Scientist: The target is a toxin from Burkholderiaceae, and the binder is a nanobody, numbered sequentially along its chain.

Target: MAAKGRQLRLTPLAERDLEDIWRFTFEHWSLDQANRYHRDLIATLEALARGDKIGCVCTVRDGYCRYAVGSHVVFYRETDRTLDIIRILHQRMDVDRHL

Starting nanobody: EVQLVESGGGVVQPGGSLRLSCAASGFTSSSFFEYWYRQAAGIERELIASILSRGSALYVDSVKGRFTISRDNSENTMYLQMNSLRAEDTGLYYCAKFLSIPVRPSPGFSYFLEVWGQGTLVTVSS

This is the structural model for those sequences.
Amino acid sequence: MAAKGRQLRLTPLAERDLEDIWRFTFEHWSLDQANRYHRDLIATLEALARGDKIGCVCTVRDGYCRYAVGSHVVFYRETDRTLDIIRILHQRMDVDRHL
Amino acid sequence: EVQLVESGGGVVQPGGSLRLSCAASGFTSSSFFEYWYRQAAGIERELIASILSRGSALYVDSVKGRFTISRDNSENTMYLQMNSLRAEDTGLYYCAKFLSIPVRPSPGFSYFLEVWGQGTLVTVSS
């Protein structure tokens, strides 16, 4: 099956998650590392939207999928036309508290 | 479409200063990240400064204390003030923005778009 692009969309919380990840990575590592990690995250989101990467069904919340990248997990929902990023949480966060 | 145009590059002596501008034109929206890269001959582009949506300015060590990134939201323009310039600062300087564009009519969602300028040349020479 050929991959088809869906519109990649972010919630305000997912946008804040991205900014916080950038800041955290800069504070603990470097600007170069923050940039590389951010670009890896963005590429992963785009690949999920294209169908080039496929996450696992997340049973914590109905209809959500998850995909691990680096030290984080992308929580998303998809429709025929969109891929919606709900949160991007550190792998050690309590999912029930933050979703 | 959004376009970015850098200006302010030129030739300057060591120890001198330049102020680069990055003006956005076309339809504009809010930005996540705004950043400056530079590229010396034969070297990969390096990120040197970034300003986040909440106003924090971040720098690599080689420019910290000498360069200041800022923005003027009323003019849709980002700046890089470069002081105490060194020969090593010679290169092509690019600005880039990571934009957040609201999805209509679906409030509460956005999509992102990364845009780059064409670059402005900075030469630090005696």

Where is the site?

Colleague: It spans a helical face of the target, including Glu15, Glu19, Trp22 and Arg39, and a strand carrying Arg9 and Leu10. All structures and binding outcomes here are computed, not measured.

Scientist: Each round edits the nanobody and is compared with the best design so far. Any binding penalty from alanine in place of Val103 and glycine in place of Phe109?

Colleague: Yes, a predicted penalty. Both original side chains lie against target Arg9, and Phe109 also covers target Thr11 and Asp84. The variant cannot be placed reliably, so lost packing is only a possible cause.

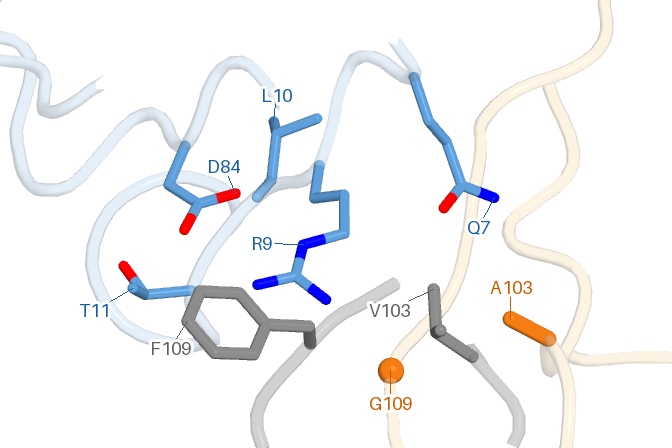
Alanine and glycine (orange) in place of Val103 and Phe109 (gray), overlaid on the earlier pose, with target Arg9, Thr11 and Asp84 (blue). These views use one predicted model apiece and draw its polar contacts as dashes; some don't hold up in repeat predictions, and the text doesn't count them.

Scientist: Is binding lost with tyrosine in place of Phe33 and proline in place of Ser100?

Colleague: Yes, predicted binding declines. Phe33 touches target Glu19, Trp22 and His38, while tyrosine keeps only His38. Proline gives up serine's hydrogen bond to target Glu15. Either loss could matter.

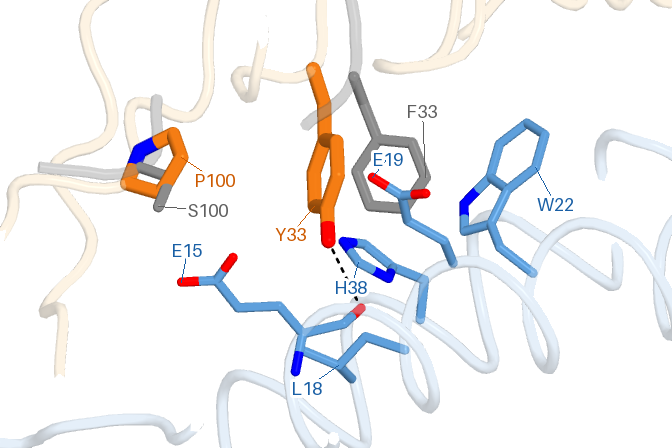
Tyrosine and proline in place of Phe33 and Ser100, with target Glu15, Trp22 and His38.

Scientist: Should lysine in place of Leu58, with aspartate in place of Glu114, be considered a gain-of-binding variant?

Colleague: No, it is predicted to lose binding. Aspartate keeps the salt bridge to target Arg39, but binder Tyr35 loses its hydrogen bond there. Lysine brings a charge to the target's hydrophobic Trp22, Phe26 and Leu31, plausibly a poor match.

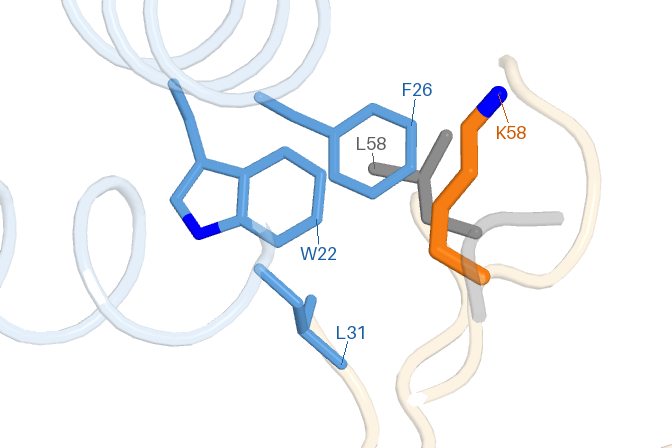
Lysine in place of Leu58, with target Trp22, Phe26 and Leu31.

Scientist: Any penalty from arginine in place of Ser110?

Colleague: None predicted, and no bonus either, so serine stays. Arginine adds contact with target Glu15. The hydrogen bond to target Leu10 joins the two backbones, which may explain the tolerance.

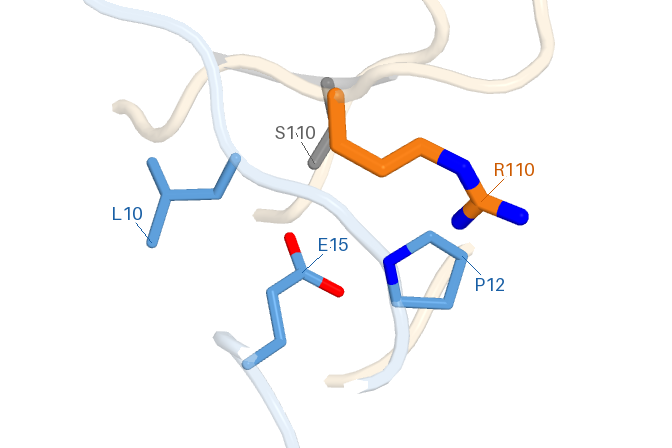
Arginine in place of Ser110, with target Leu10 and Glu15.

Scientist: Is binding lost with glycine in place of Phe109 and tyrosine in place of Phe112?

Colleague: Yes, predicted binding falls sharply. Phe112 sits against target Leu8, Leu10, Ile42 and Glu46. A hydroxyl may suit that largely greasy patch poorly, but the Phe109 ring goes too, and the new pose is uncertain.

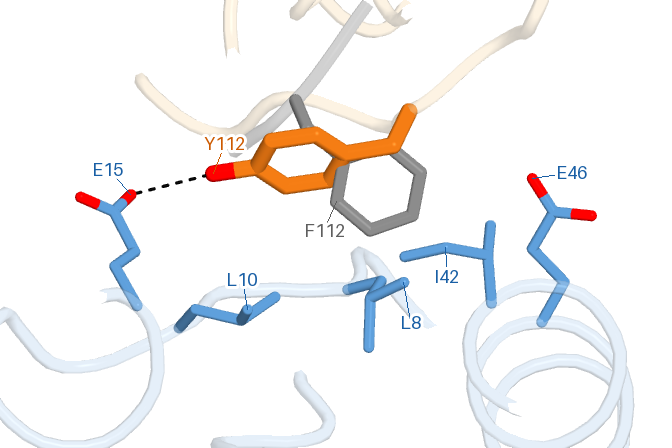
Tyrosine in place of Phe112, with target Leu8, Leu10 and Ile42.

Scientist: Does alanine in place of Val103, alone, count as a gain?

Colleague: No, modelled binding is neutral, so valine stays. Alanine hardly reaches target Arg9, suggesting that valine's packing there is dispensable while binder Phe109 remains.

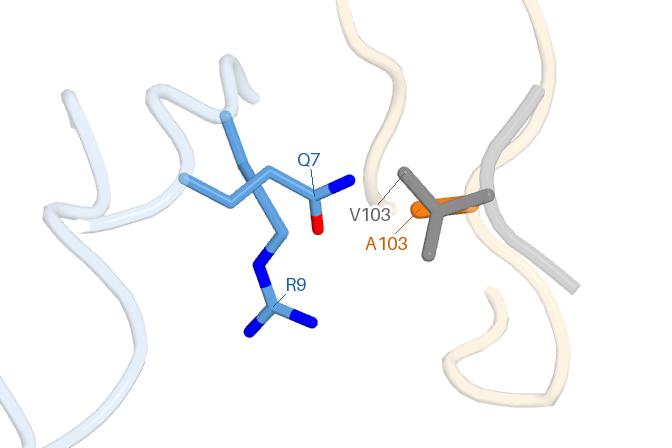
Alanine in place of Val103, with target Gln7 and Arg9.

Scientist: Any penalty from tyrosines in place of Phe32 and Leu58?

Colleague: None; it's a predicted bonus, and both carry forward. Tyr32 keeps the contact with target Glu15 and adds a hydrogen bond to target His38. Tyr58 leaves target Leu31 to lie across Trp22, Arg23 and Phe26. The new bond, the aromatic packing or both may help.

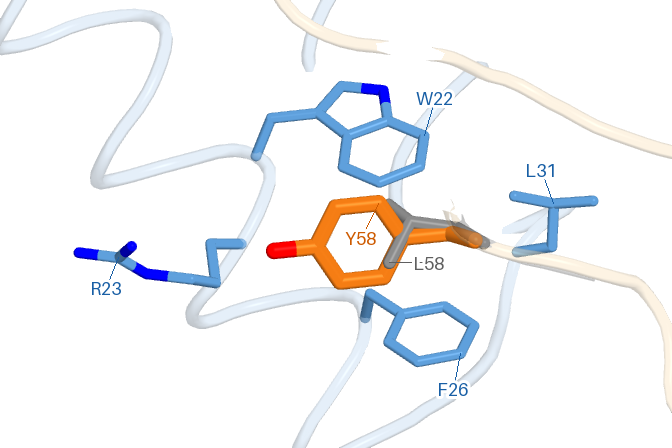
Tyrosine in place of Leu58, with target Trp22, Arg23 and Phe26.

Scientist: Is binding lost with asparagine in place of Ser31 and histidine in place of Tyr59?

Colleague: No, a gain is predicted, and both are kept. Position 31 has no consistent target contact before or after. Tyr59 grazes target Phe26 and Leu31, histidine only Leu31. Packing shifts at binder Tyr32 and Phe98, but the contacts don't clearly explain the gain.

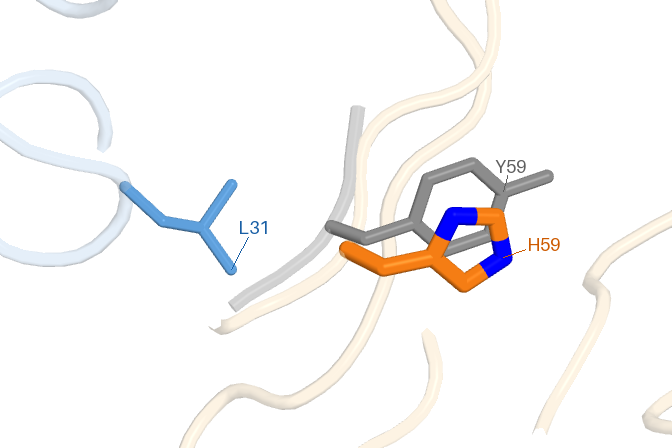
Histidine in place of Tyr59, with target Leu31.

Scientist: Should tryptophan in place of Tyr35, with phenylalanine in place of Tyr58, be considered a gain?

Colleague: No, the predicted loss is large. Phenylalanine keeps the ring contacts but drops a hydrogen bond that Tyr58 now makes to target Arg23. Tyr35 brushes target Asn35, His38 and Arg39, tryptophan only Asn35. Binder Tyr37 also loses its bond to that asparagine, perhaps through crowding.

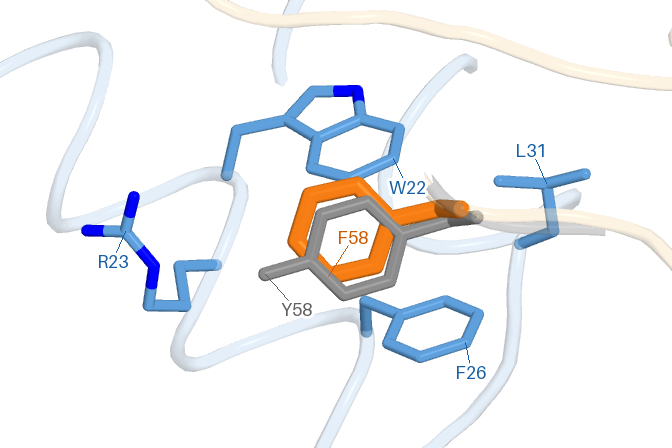
Phenylalanine in place of Tyr58, with target Trp22, Arg23 and Phe26.

Scientist: Any penalty from alanine in place of Tyr35 and serine in place of Arg54?

Colleague: Yes, a heavy predicted penalty, with no dependable pose. Arg54 forms salt bridges with target Glu19 and Asp20, which serine cannot replace. Removing the Tyr35 ring may also matter, despite its light contacts.

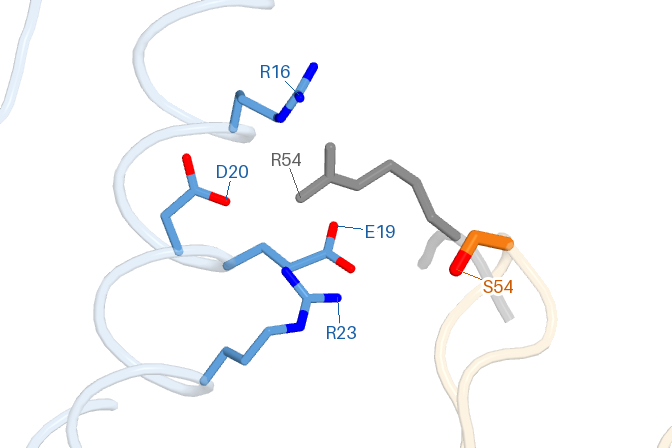
Serine in place of Arg54, overlaid on the earlier pose, with target Glu19 and Asp20.

Scientist: Is binding lost with phenylalanine in place of Tyr58 and glycine in place of Phe109?

Colleague: No, predicted binding is preserved, though neither edit is kept. The Tyr58 hydrogen bond and Phe109 packing go, but binder Ser56 bonds to target Arg23 and binder Gly108 to target Arg9, perhaps compensating. This casts suspicion on the partner edits in the earlier losses, although the surrounding sequence may matter too.

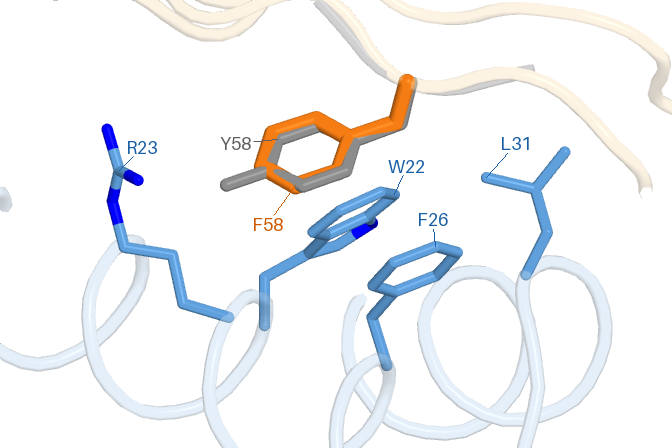
Phenylalanine in place of Tyr58, with target Trp22, Arg23 and Phe26.

Scientist: Should arginine in place of Phe98 be considered a gain-of-binding variant?

Colleague: Yes, it gains predicted binding and joins the best design so far. Both side chains rest on target Ile42, and arginine sits near target Arg39, a like charge. The benefit may be indirect: binder Tyr32 trades target His38 for a hydrogen bond to the Glu19 backbone, and binder Ser106 bonds to target Arg9.

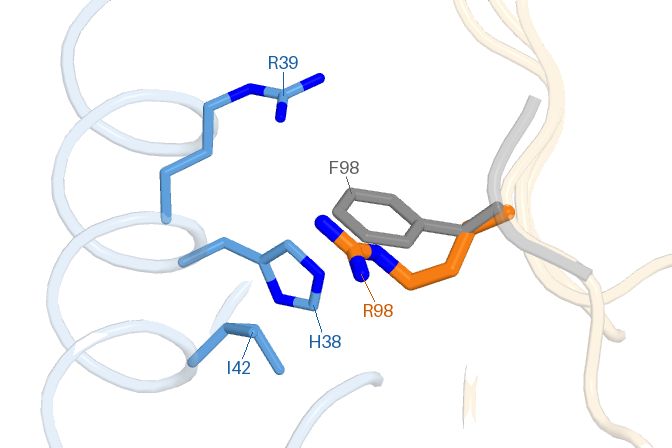
Arginine in place of Phe98, with target His38, Arg39 and Ile42.

Scientist: Any penalty from glycine in place of Ser100 and proline in place of Phe112?

Colleague: Yes, a large one is predicted. Ser100 bonds to target Glu15, and Phe112 nestles among target Leu10, Glu15, Leu18 and Ile42. The variant has no trustworthy pose, but these edits plausibly remove those contacts and distort the CDR3 loop.

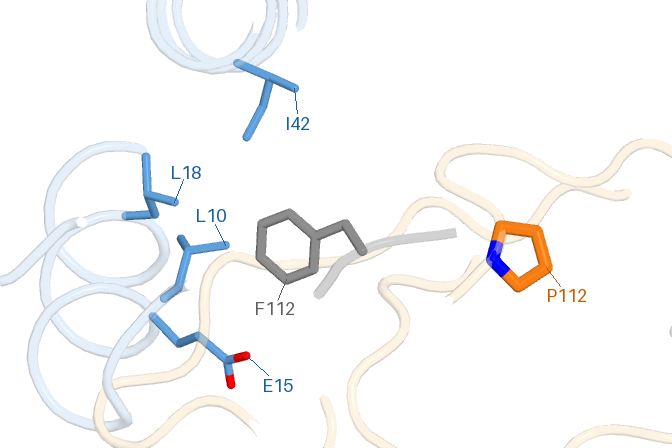
Proline in place of Phe112, overlaid on the earlier pose, with target Leu10, Leu18 and Ile42.

Scientist: Is binding lost with tryptophan in place of Tyr32 and isoleucine in place of Ser53?

Colleague: Yes, modelled binding drops steeply. Tyr32 bonds to the target backbone at Glu15 and Glu19, whereas tryptophan finds no lasting contact. Isoleucine loses serine's backbone hydrogen bond to target Glu19. The nanobody shifts, perhaps from the added bulk, and its Tyr37 and Arg54 lose polar contacts.

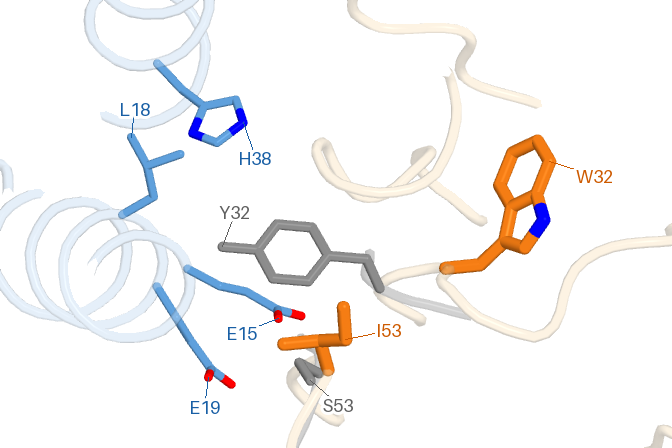
Tryptophan and isoleucine in place of Tyr32 and Ser53, with target Glu15 and Glu19.

Scientist: Does methionine in place of Tyr32 count as a gain?

Colleague: No, predicted binding is far weaker. Methionine touches target Glu15 and Glu19 without bonding to their backbone, and binder Ser53 loses its bond too. This single edit suggests that contact alone cannot replace tyrosine's ring and hydroxyl.

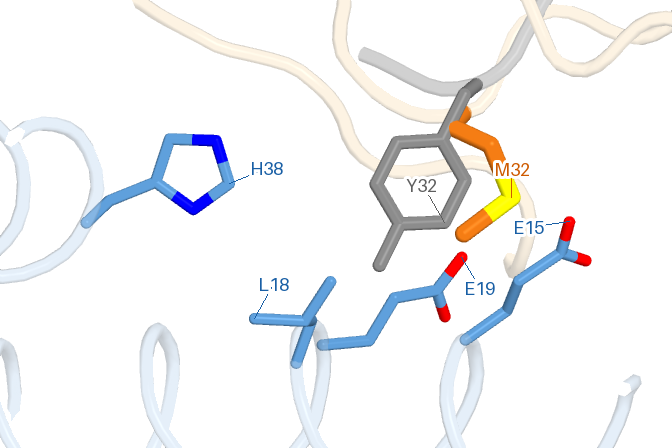
Methionine in place of Tyr32, with target Glu15 and Glu19.

Scientist: Any penalty from tyrosine in place of Phe109?

Colleague: None predicted, and no bonus either, so phenylalanine stays. Both rings cover target Arg9, Thr11 and Asp84, and the hydroxyl appears to add nothing.

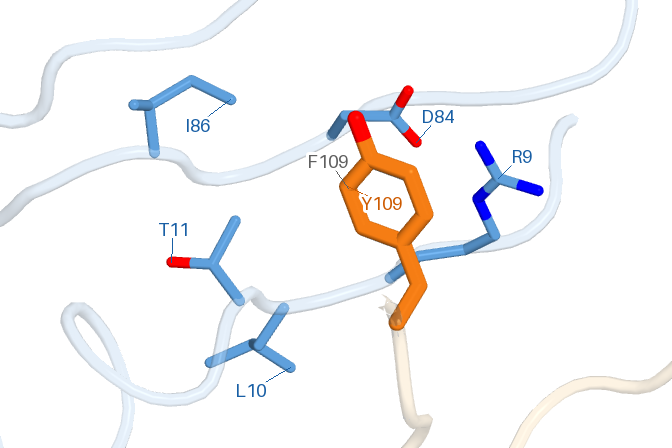
Tyrosine in place of Phe109, with target Arg9, Thr11 and Asp84.

Scientist: Which design is best overall?

Colleague: The one carrying Asn31, Tyr32, Tyr58, His59 and Arg98, predicted to bind far better than the start.

Its sequence: EVQLVESGGGVVQPGGSLRLSCAASGFTSSNYFEYWYRQAAGIERELIASILSRGSAYHVDSVKGRFTISRDNSENTMYLQMNSLRAEDTGLYYCAKRLSIPVRPSPGFSYFLEVWGQGTLVTVSS

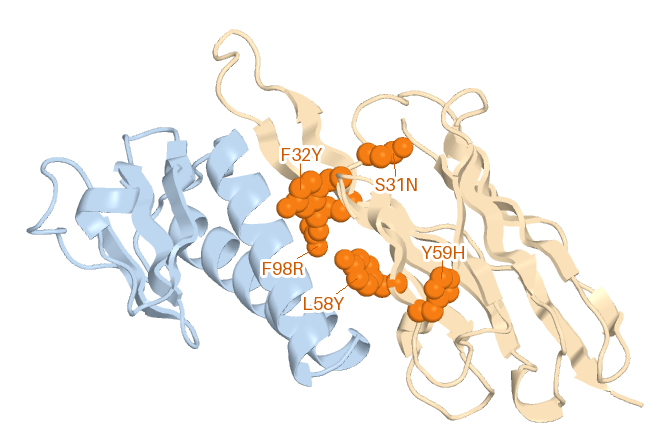
The final complex, target pale blue and binder pale orange, with side chains that differ from the start as orange spheres.

Scientist: What does this target want from a binder?

Colleague: The predictions favor tyrosine at binder position 32, bonding to the target's helical backbone, and arginine over phenylalanine at 98. Single edits support both.

Paired edits suggest, less firmly, an aromatic ring at 58 against target Trp22 and Phe26, phenylalanine at 112 against target Leu10 and Ile42, and arginine at 54 beside the target's acidic Glu19 and Asp20. They also favor the binder's Asn31 and His59 together, and keeping its Phe33, Tyr35 and Ser100. Binder positions 103, 109 and 110 tolerate some change.

The predictions argue against methionine at 32 and, with the blame less certain, against trimming 103 and 109 together, lysine at 58, proline at 100 or 112, and extra bulk at 32, 35 or 53.